# Reading the interface between a minibinder and YigB

The target is the 5-amino-6-(5-phospho-D-ribitylamino)uracil phosphatase YigB from Halodesulfovibrio: MFDRALLFDWGGTLMQTMPVYLGEERGWSKEPAVDGAVEAVKHASKSWRVALATNASESSDDAMLAAFKPLGISDCFSSVYSFGRAGRPKPWAEFWRYALKDLQLPAERVVMIGDSYMDDIWGATEVGMNGIWFNLHSDERKEKARMRTIHSYAELDDALASLGF

The starting design is a 67-residue minibinder: MKKLTKLELLPEVIDENTPDFTPEDLLAFMSTFEPDDADKIEAMTDDEVRAFVVAKINKFVDEHLNQ

A model of the two together, with the target as the first chain:
Amino acid sequence: MFDRALLFDWGGTLMQTMPVYLGEERGWSKEPAVDGAVEAVKHASKSWRVALATNASESSDDAMLAAFKPLGISDCFSSVYSFGRAGRPKPWAEFWRYALKDLQLPAERVVMIGDSYMDDIWGATEVGMNGIWFNLHSDERKEKARMRTIHSYAELDDALASLGF
Amino acid sequence: MKKLTKLELLPEVIDENTPDFTPEDLLAFMSTFEPDDADKIEAMTDDEVRAFVVAKINKFVDEHLNQ
């Protein structure tokens, strides 16, 4: 089991738009992947525990991971952390504490990647995790001791290296 | 007044002022925050954070729930 974890948000981070759950028969609406996301998840899963960290709460963990089967990355996720499971959404500390408790890793060994600075990055870094703000909408970069910004997945490995991974 | 980080304070103010929000209401409200709001909040006093958040909640309620 890897001693470091990489947590991905869903909509705006892995899929271009958050899919809609259409029920048990139809499953999730099909949404295109963000450029480089499939490769990033596959690559990360070779040396990281990879997890989904989402404010979605409409489905079971397995049903949420099924949304990634058409992309071929469903099996890359070792766990799902969701609003429904944590009892509170991001950026509530309860969400992050739930994830950290399940991971059984120190916060500094965990990295959250997401497109929402407020929901994904600010909260994660305040509880001692590392954050990578995935910013597709401007050239803004936020950099702090445990925080980096990337504008594409081509930058991810360098960002992780600069955080000491 | 209890010493809280801004991350601890923000959710507490939201919880105190939104007892009737559904999960969907809460997520829709949180979507109104922008990246610059975090920097603004970090620069505020705790009292300014409370006032900012309450004003934001009142605006959200007026625009989305009391229509």
């Amino acid at each position: 089991m890897f001693d470091r974890a990489l947590l991905f948000d869903w909509g705006g981070t892995l899929m271009q738009t958050m899919p809609v759950y259409l029920g048990e028969e139809r499953g999730w609406s099909k949404e295109p992947a963000v450029d480089g996301a499939v490769e990033a998840v596959k690559h990360a899963s070779k040396s990281w525990r990879v997890a989904l960290a989402t404010n979605a709460s409409e489905s079971s963990d397995d049903a949420m991971l099924a949304a990634f089967k058409p992309l071929g990355i469903s099996d890359c996720f070792s766990s799902v952390y969701s609003f429904g499971r944590a009892g509170r959404p991001k950026p509530w500390a309860e969400f992050w504490r739930y994830a950290l408790k399940d991971l059984q890793l120190p916060a500094e060994r965990v990295v959250m990647i997401g497109d929402s600075y407020m929901d994904d990055i600010w909260g994660a870094t305040e509880v001692g995790m590392n954050g990578i703000w995935f910013n597709l909408h401007s050239d803004e970069r936020k950099e702090k001791a445990r925080m980096r910004t990337i504008h594409s997945y081509a930058e991810l490995d360098d960002a992780l290296a600069s955080l000491g991974f | 007044m209890k010493k809280l980080t801004k991350l601890e304070l923000l959710p507490e103010v939201i919880d105190e002022n939104t007892p009737d929000f559904t999960p969907e209401d809460l997520l829709a409200f949180m979507s109104t925050f922008e990246p610059d709001d975090a920097d603004k909040i970090e620069a505020m006093t705790d009292d300014e954070v409370r006032a900012f958040v309450v004003a934001k909640i009142n605006k959200f309620v007026d625009e989305h729930l009391n229509q």

The site includes the target's loop residues R88, P89, P91 and W92, a helix bearing Y117, M118, W122 and E126, and the charged E140 and K142. Every structure and binding outcome here is computed, with nothing measured in an experiment. Each mutant is compared with its parent, the best binder so far, and a change carries forward only if it improves on that parent.

## Around the target's W92

If we swap L to A at position 26, does the binder hold on any differently? Yes, it is predicted to lose some hold. In the binder's second helix, L26 rests against target P89 and W92. Alanine keeps no steady contact, probably because it is too short to reach.

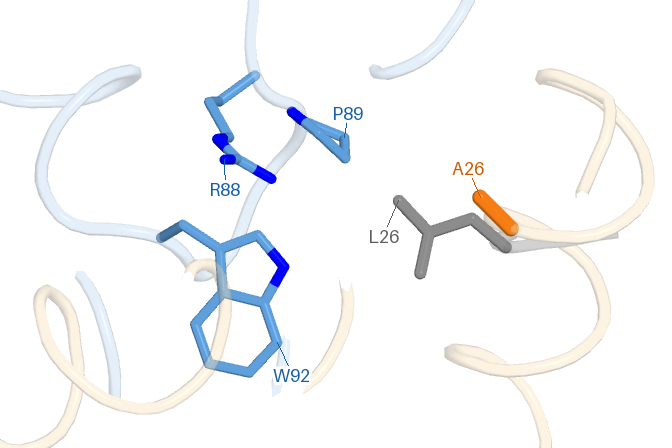
L to A at position 26, with the old side chain gray, the new one orange, and target R88, P89 and W92 blue. Throughout, dashed lines are the polar contacts of just the one model drawn; some don't hold up in repeat predictions, and the text doesn't count them.

Would D to Y at position 15 give a firmer hold? No, the modelled hold is less firm. On the binder's first helix, D15 forms a salt bridge with target R88 and both touches and hydrogen-bonds to W92. Uncharged tyrosine merely leans on R88, and binder L26 also loses touch with W92.

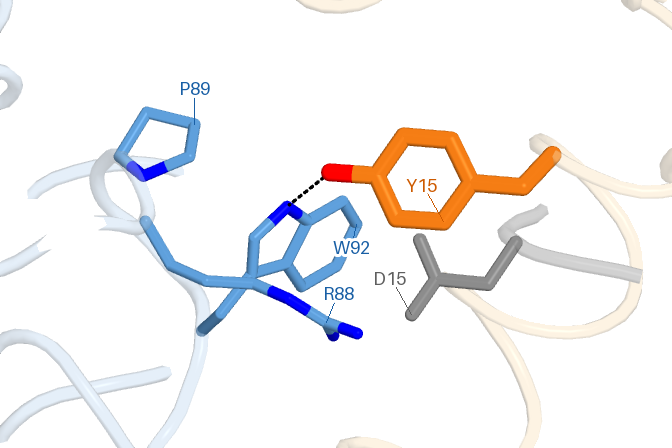
D to Y at position 15, beside target R88, P89 and W92.

## Along the binder's first and second helices

How does L to H at position 7 compare with the parent? It outperforms it in predicted affinity and becomes the new parent. Histidine keeps this first-helix leucine's contacts with target W122, G123 and E126, reaches A93, and hydrogen-bonds to the backbone of P91. A polar ring may suit these partly polar surroundings.

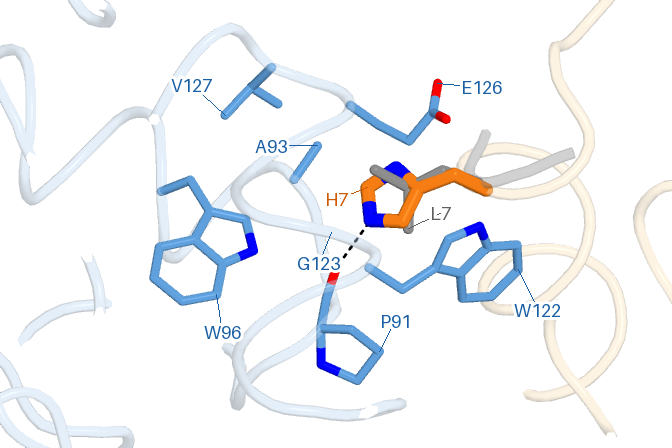
L to H at position 7, among target P91, A93, W122, G123 and E126.

Does L to F at position 27 strengthen the hold? No, computed binding gets weaker. The second-helix leucine meets target N55, F83 and P89, whereas phenylalanine retains only N55. The rigid ring apparently cannot settle where the branched side chain does.

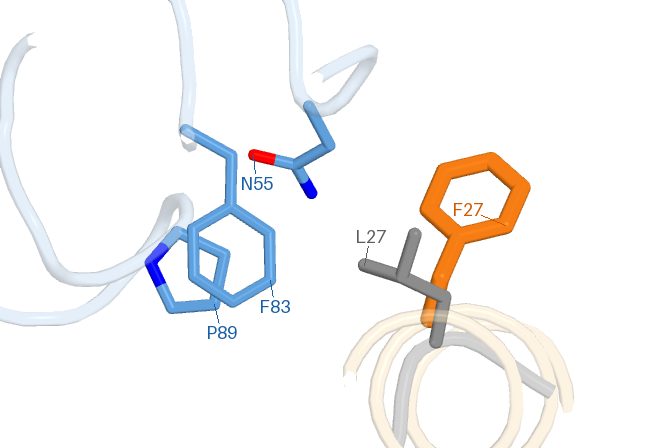
L to F at position 27, with target N55, F83 and P89.

If we change E to Q at position 8, is the grip any different? Not really; the prediction is much as before. The first-helix glutamate only grazes target R97, and glutamine has no lasting contact, so the charge seems to contribute little.

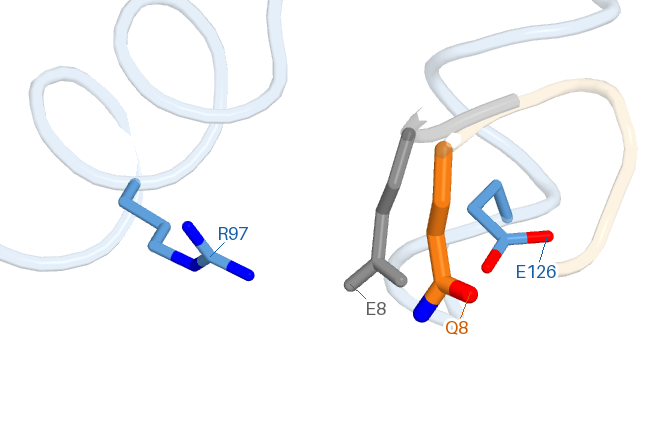
E to Q at position 8, with target R97 and E126.

Would the binder hold more firmly with P to L at position 11? Yes, far more firmly by prediction, and this mutant becomes the parent. Proline touches target W92, while leucine covers P91 too. It also restores a backbone NH, which may steady the binder's first helix.

Other contacts shift. Binder T5 now touches and hydrogen-bonds to target E126. Binder H7 trades its hydrogen bond to target P91 for packing against it and leaves A93, while binder L26 leaves target P89.

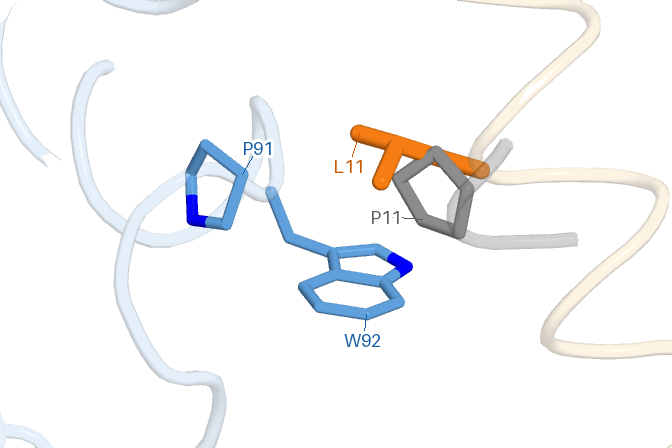
P to L at position 11, beside target P91 and W92.

How does H to R at position 7 measure up? It falls short of the parent in predicted affinity. Arginine hydrogen-bonds to target T125 and the backbone of W122, but gives up histidine's contacts with P91 and G123. It touches target E126 without forming a salt bridge, so a nearby opposite charge is no guarantee of a gain.

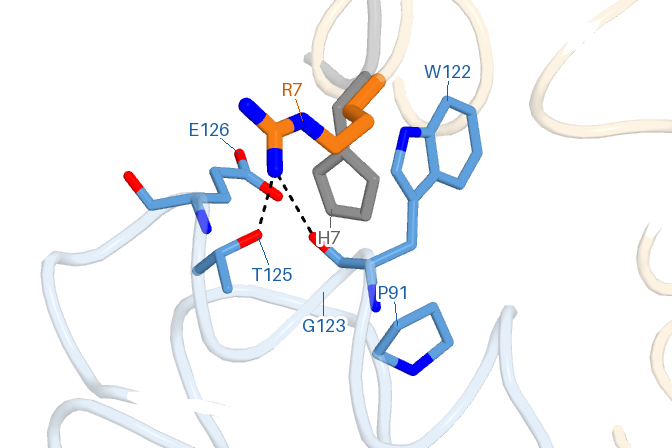
H to R at position 7, among target P91, W122, G123, T125 and E126.

Does L to F at position 11 tighten binding? No, modelled binding weakens. Both side chains lie against target P91 and W92, while binder H7 reverts from packing against P91 to hydrogen-bonding with its backbone. These contacts do not clearly explain the loss, though the ring may be too bulky.

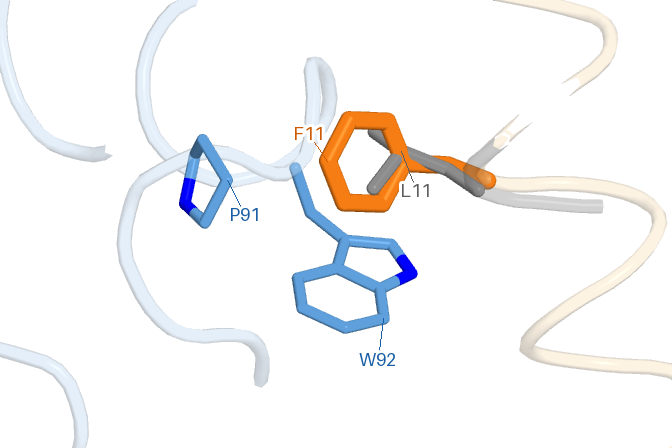
L to F at position 11, against target P91 and W92.

If we swap L to V at position 26, does the hold change? Not appreciably, in the prediction. Valine touches target W92 just as the parent's leucine does. Recall that alanine loses this contact: a smaller side chain seems acceptable provided it still reaches.

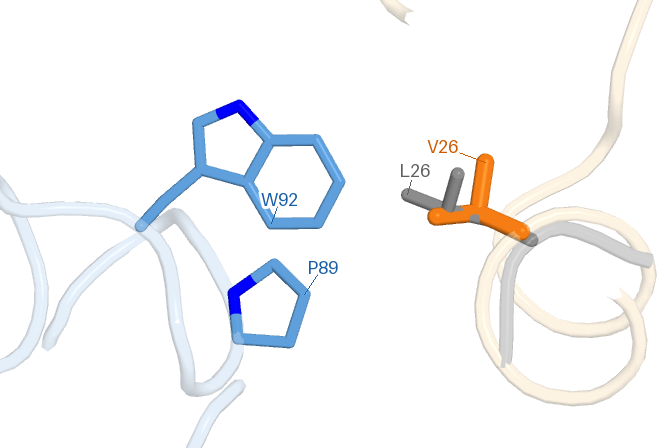
L to V at position 26, with target P89 and W92.

Would H to I at position 7 make the grip firmer? No, it is expected to be about as firm, and histidine stays. Isoleucine keeps target W122 and E126 but drops P91 and G123. A polar ring is evidently dispensable in this parent, where histidine already lacks its earlier hydrogen bond.

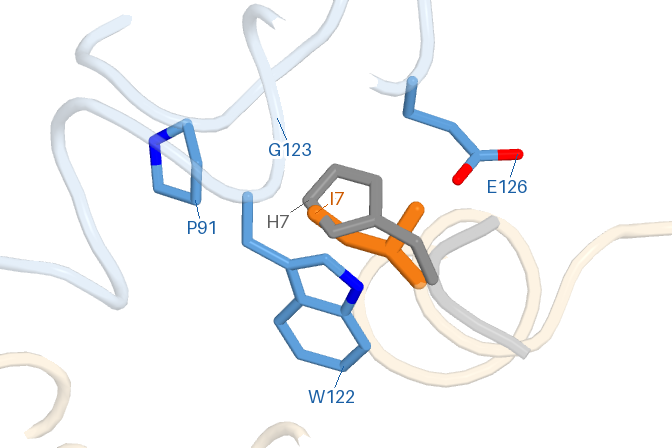
H to I at position 7, among target P91, W122, G123 and E126.

Where does P to A at position 23 stand against the parent? It matches it closely in computed affinity. Either residue touches target F83 from the second helix, suggesting that this contact does not need the proline ring.

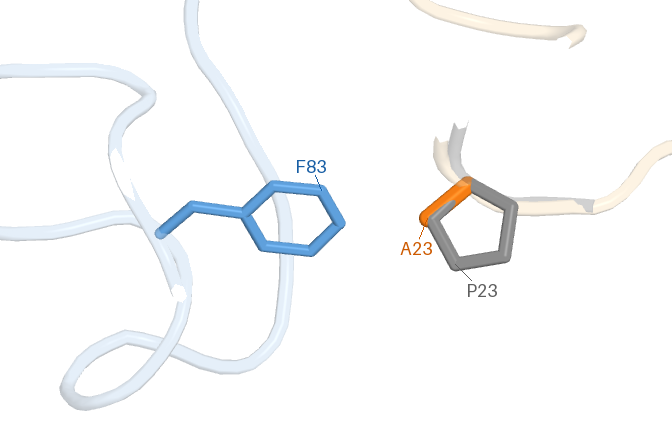
P to A at position 23, beside target F83.

Does D to E at position 15 strengthen binding? No, predicted binding gets weaker. Glutamate preserves the salt bridge to target R88, along with the hydrogen bond and packing at W92, so the contacts leave this unexplained. Since tyrosine also fares worse, aspartate's short reach may matter alongside its charge.

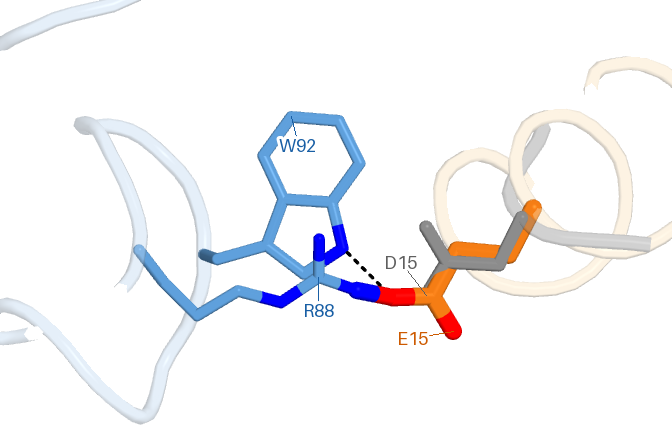
D to E at position 15, with target R88 and W92.

## A binder loop and the surface from target W92 to E140

If we change F to L at position 21, does the binder hold on differently? Not really; modelled binding is about the same. This position lies in the loop between the first two helices, and neither side chain steadily engages the target.

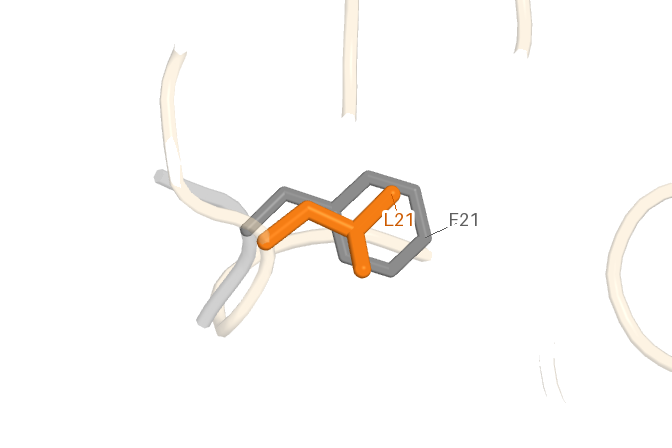
F to L at position 21, with no target residue near enough to draw.

Would L to Y at position 10 give a firmer hold? Yes, the predicted hold is firmer, and the change is kept. From the first helix, leucine meets target W122, while tyrosine spans both W122 and M118. Its broad ring plausibly covers more of this nonpolar patch. The gain comes even though binder D36 and D39 lose salt bridges to target K142 and K144, respectively, and D39 now sits near the like-charged target E140.

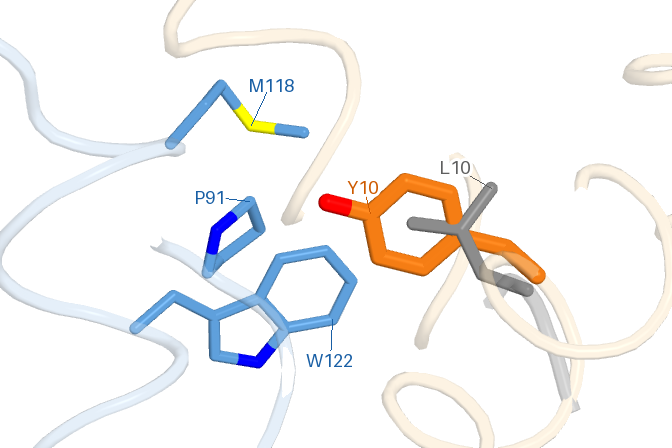
L to Y at position 10, with target P91, M118 and W122.

How does D to Q at position 36 compare? The mutant is close to its parent in predicted affinity. The third-helix aspartate lies near target E140, another negative charge. Glutamine removes that pairing but finds no steady partner, so any repulsion is probably minor.

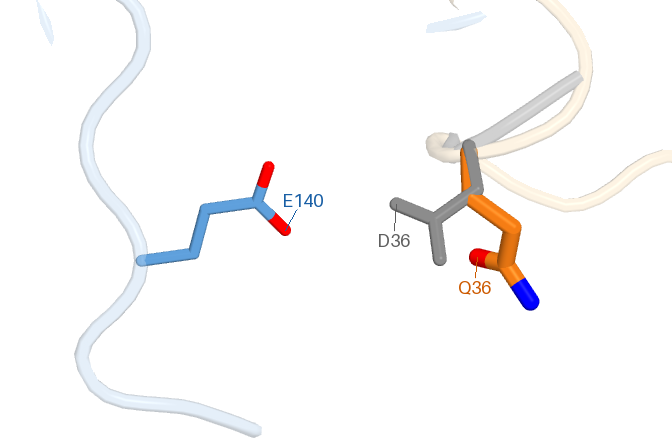
D to Q at position 36, near target E140.

Does I to F at position 14 improve the grip? No, computed binding weakens. Both residues press on target W92 from the first helix, so the contacts offer no explanation. Placing an aromatic ring beside a tryptophan does not automatically help.

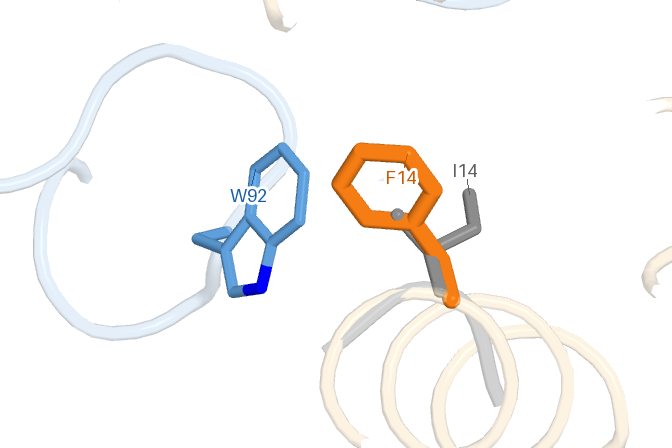
I to F at position 14, beside target W92.

If we swap A to G at position 38, is the hold any different? Not really; it is predicted to stay roughly level. The third-helix alanine nestles against target Y117 and W122, while glycine only brushes these and M118. The methyl group appears to add little.

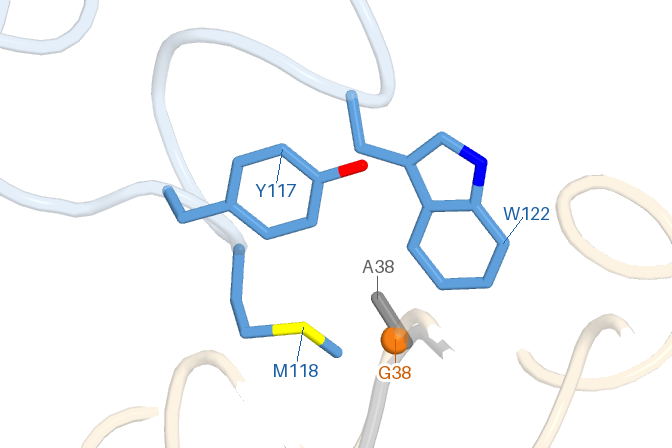
A to G at position 38, with target Y117, M118 and W122.

## The whole interface

The best design combines L to H at position 7, P to L at position 11 and L to Y at position 10. It has a confidently modelled interface and is predicted to bind far better than the start.

Its sequence is: MKKLTKHELYLEVIDENTPDFTPEDLLAFMSTFEPDDADKIEAMTDDEVRAFVVAKINKFVDEHLNQ

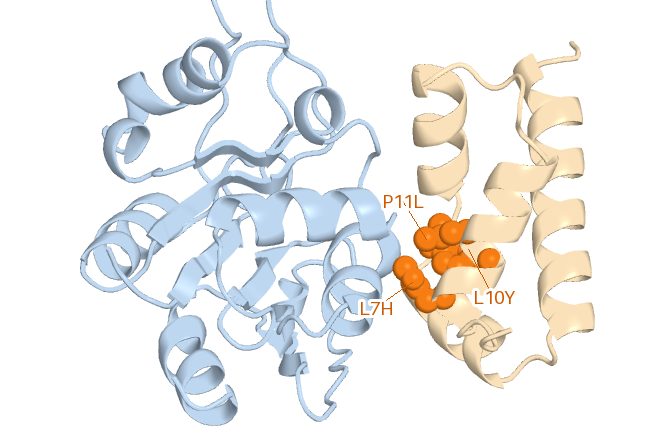
The final complex, with the target pale blue, the binder pale orange and the side chains that differ from the start as orange spheres.

What, then, does this target want? The predictions favor aliphatic side chains around its P89, P91 and W92: leucine at binder position 11, the source of the largest gain, isoleucine at 14, leucine or valine at 26, and leucine at 27. They also favor aspartate at 15, facing target R88 and W92. Against target W122, they favor tyrosine at 10, which reaches M118 as well, and histidine at 7, where isoleucine does about as well once binder L11 is present.

Binder positions 8, 21, 23, 36 and 38 tolerate the changes tried, while other contacting binder residues, such as M30, I41 and E42, remain untested. The predictions argue against phenylalanine at 11, 14 or 27, alanine at 26, arginine at 7, and tyrosine or glutamate at 15. Around the target's W92, they favor side chains just large enough to make contact over bulkier ones.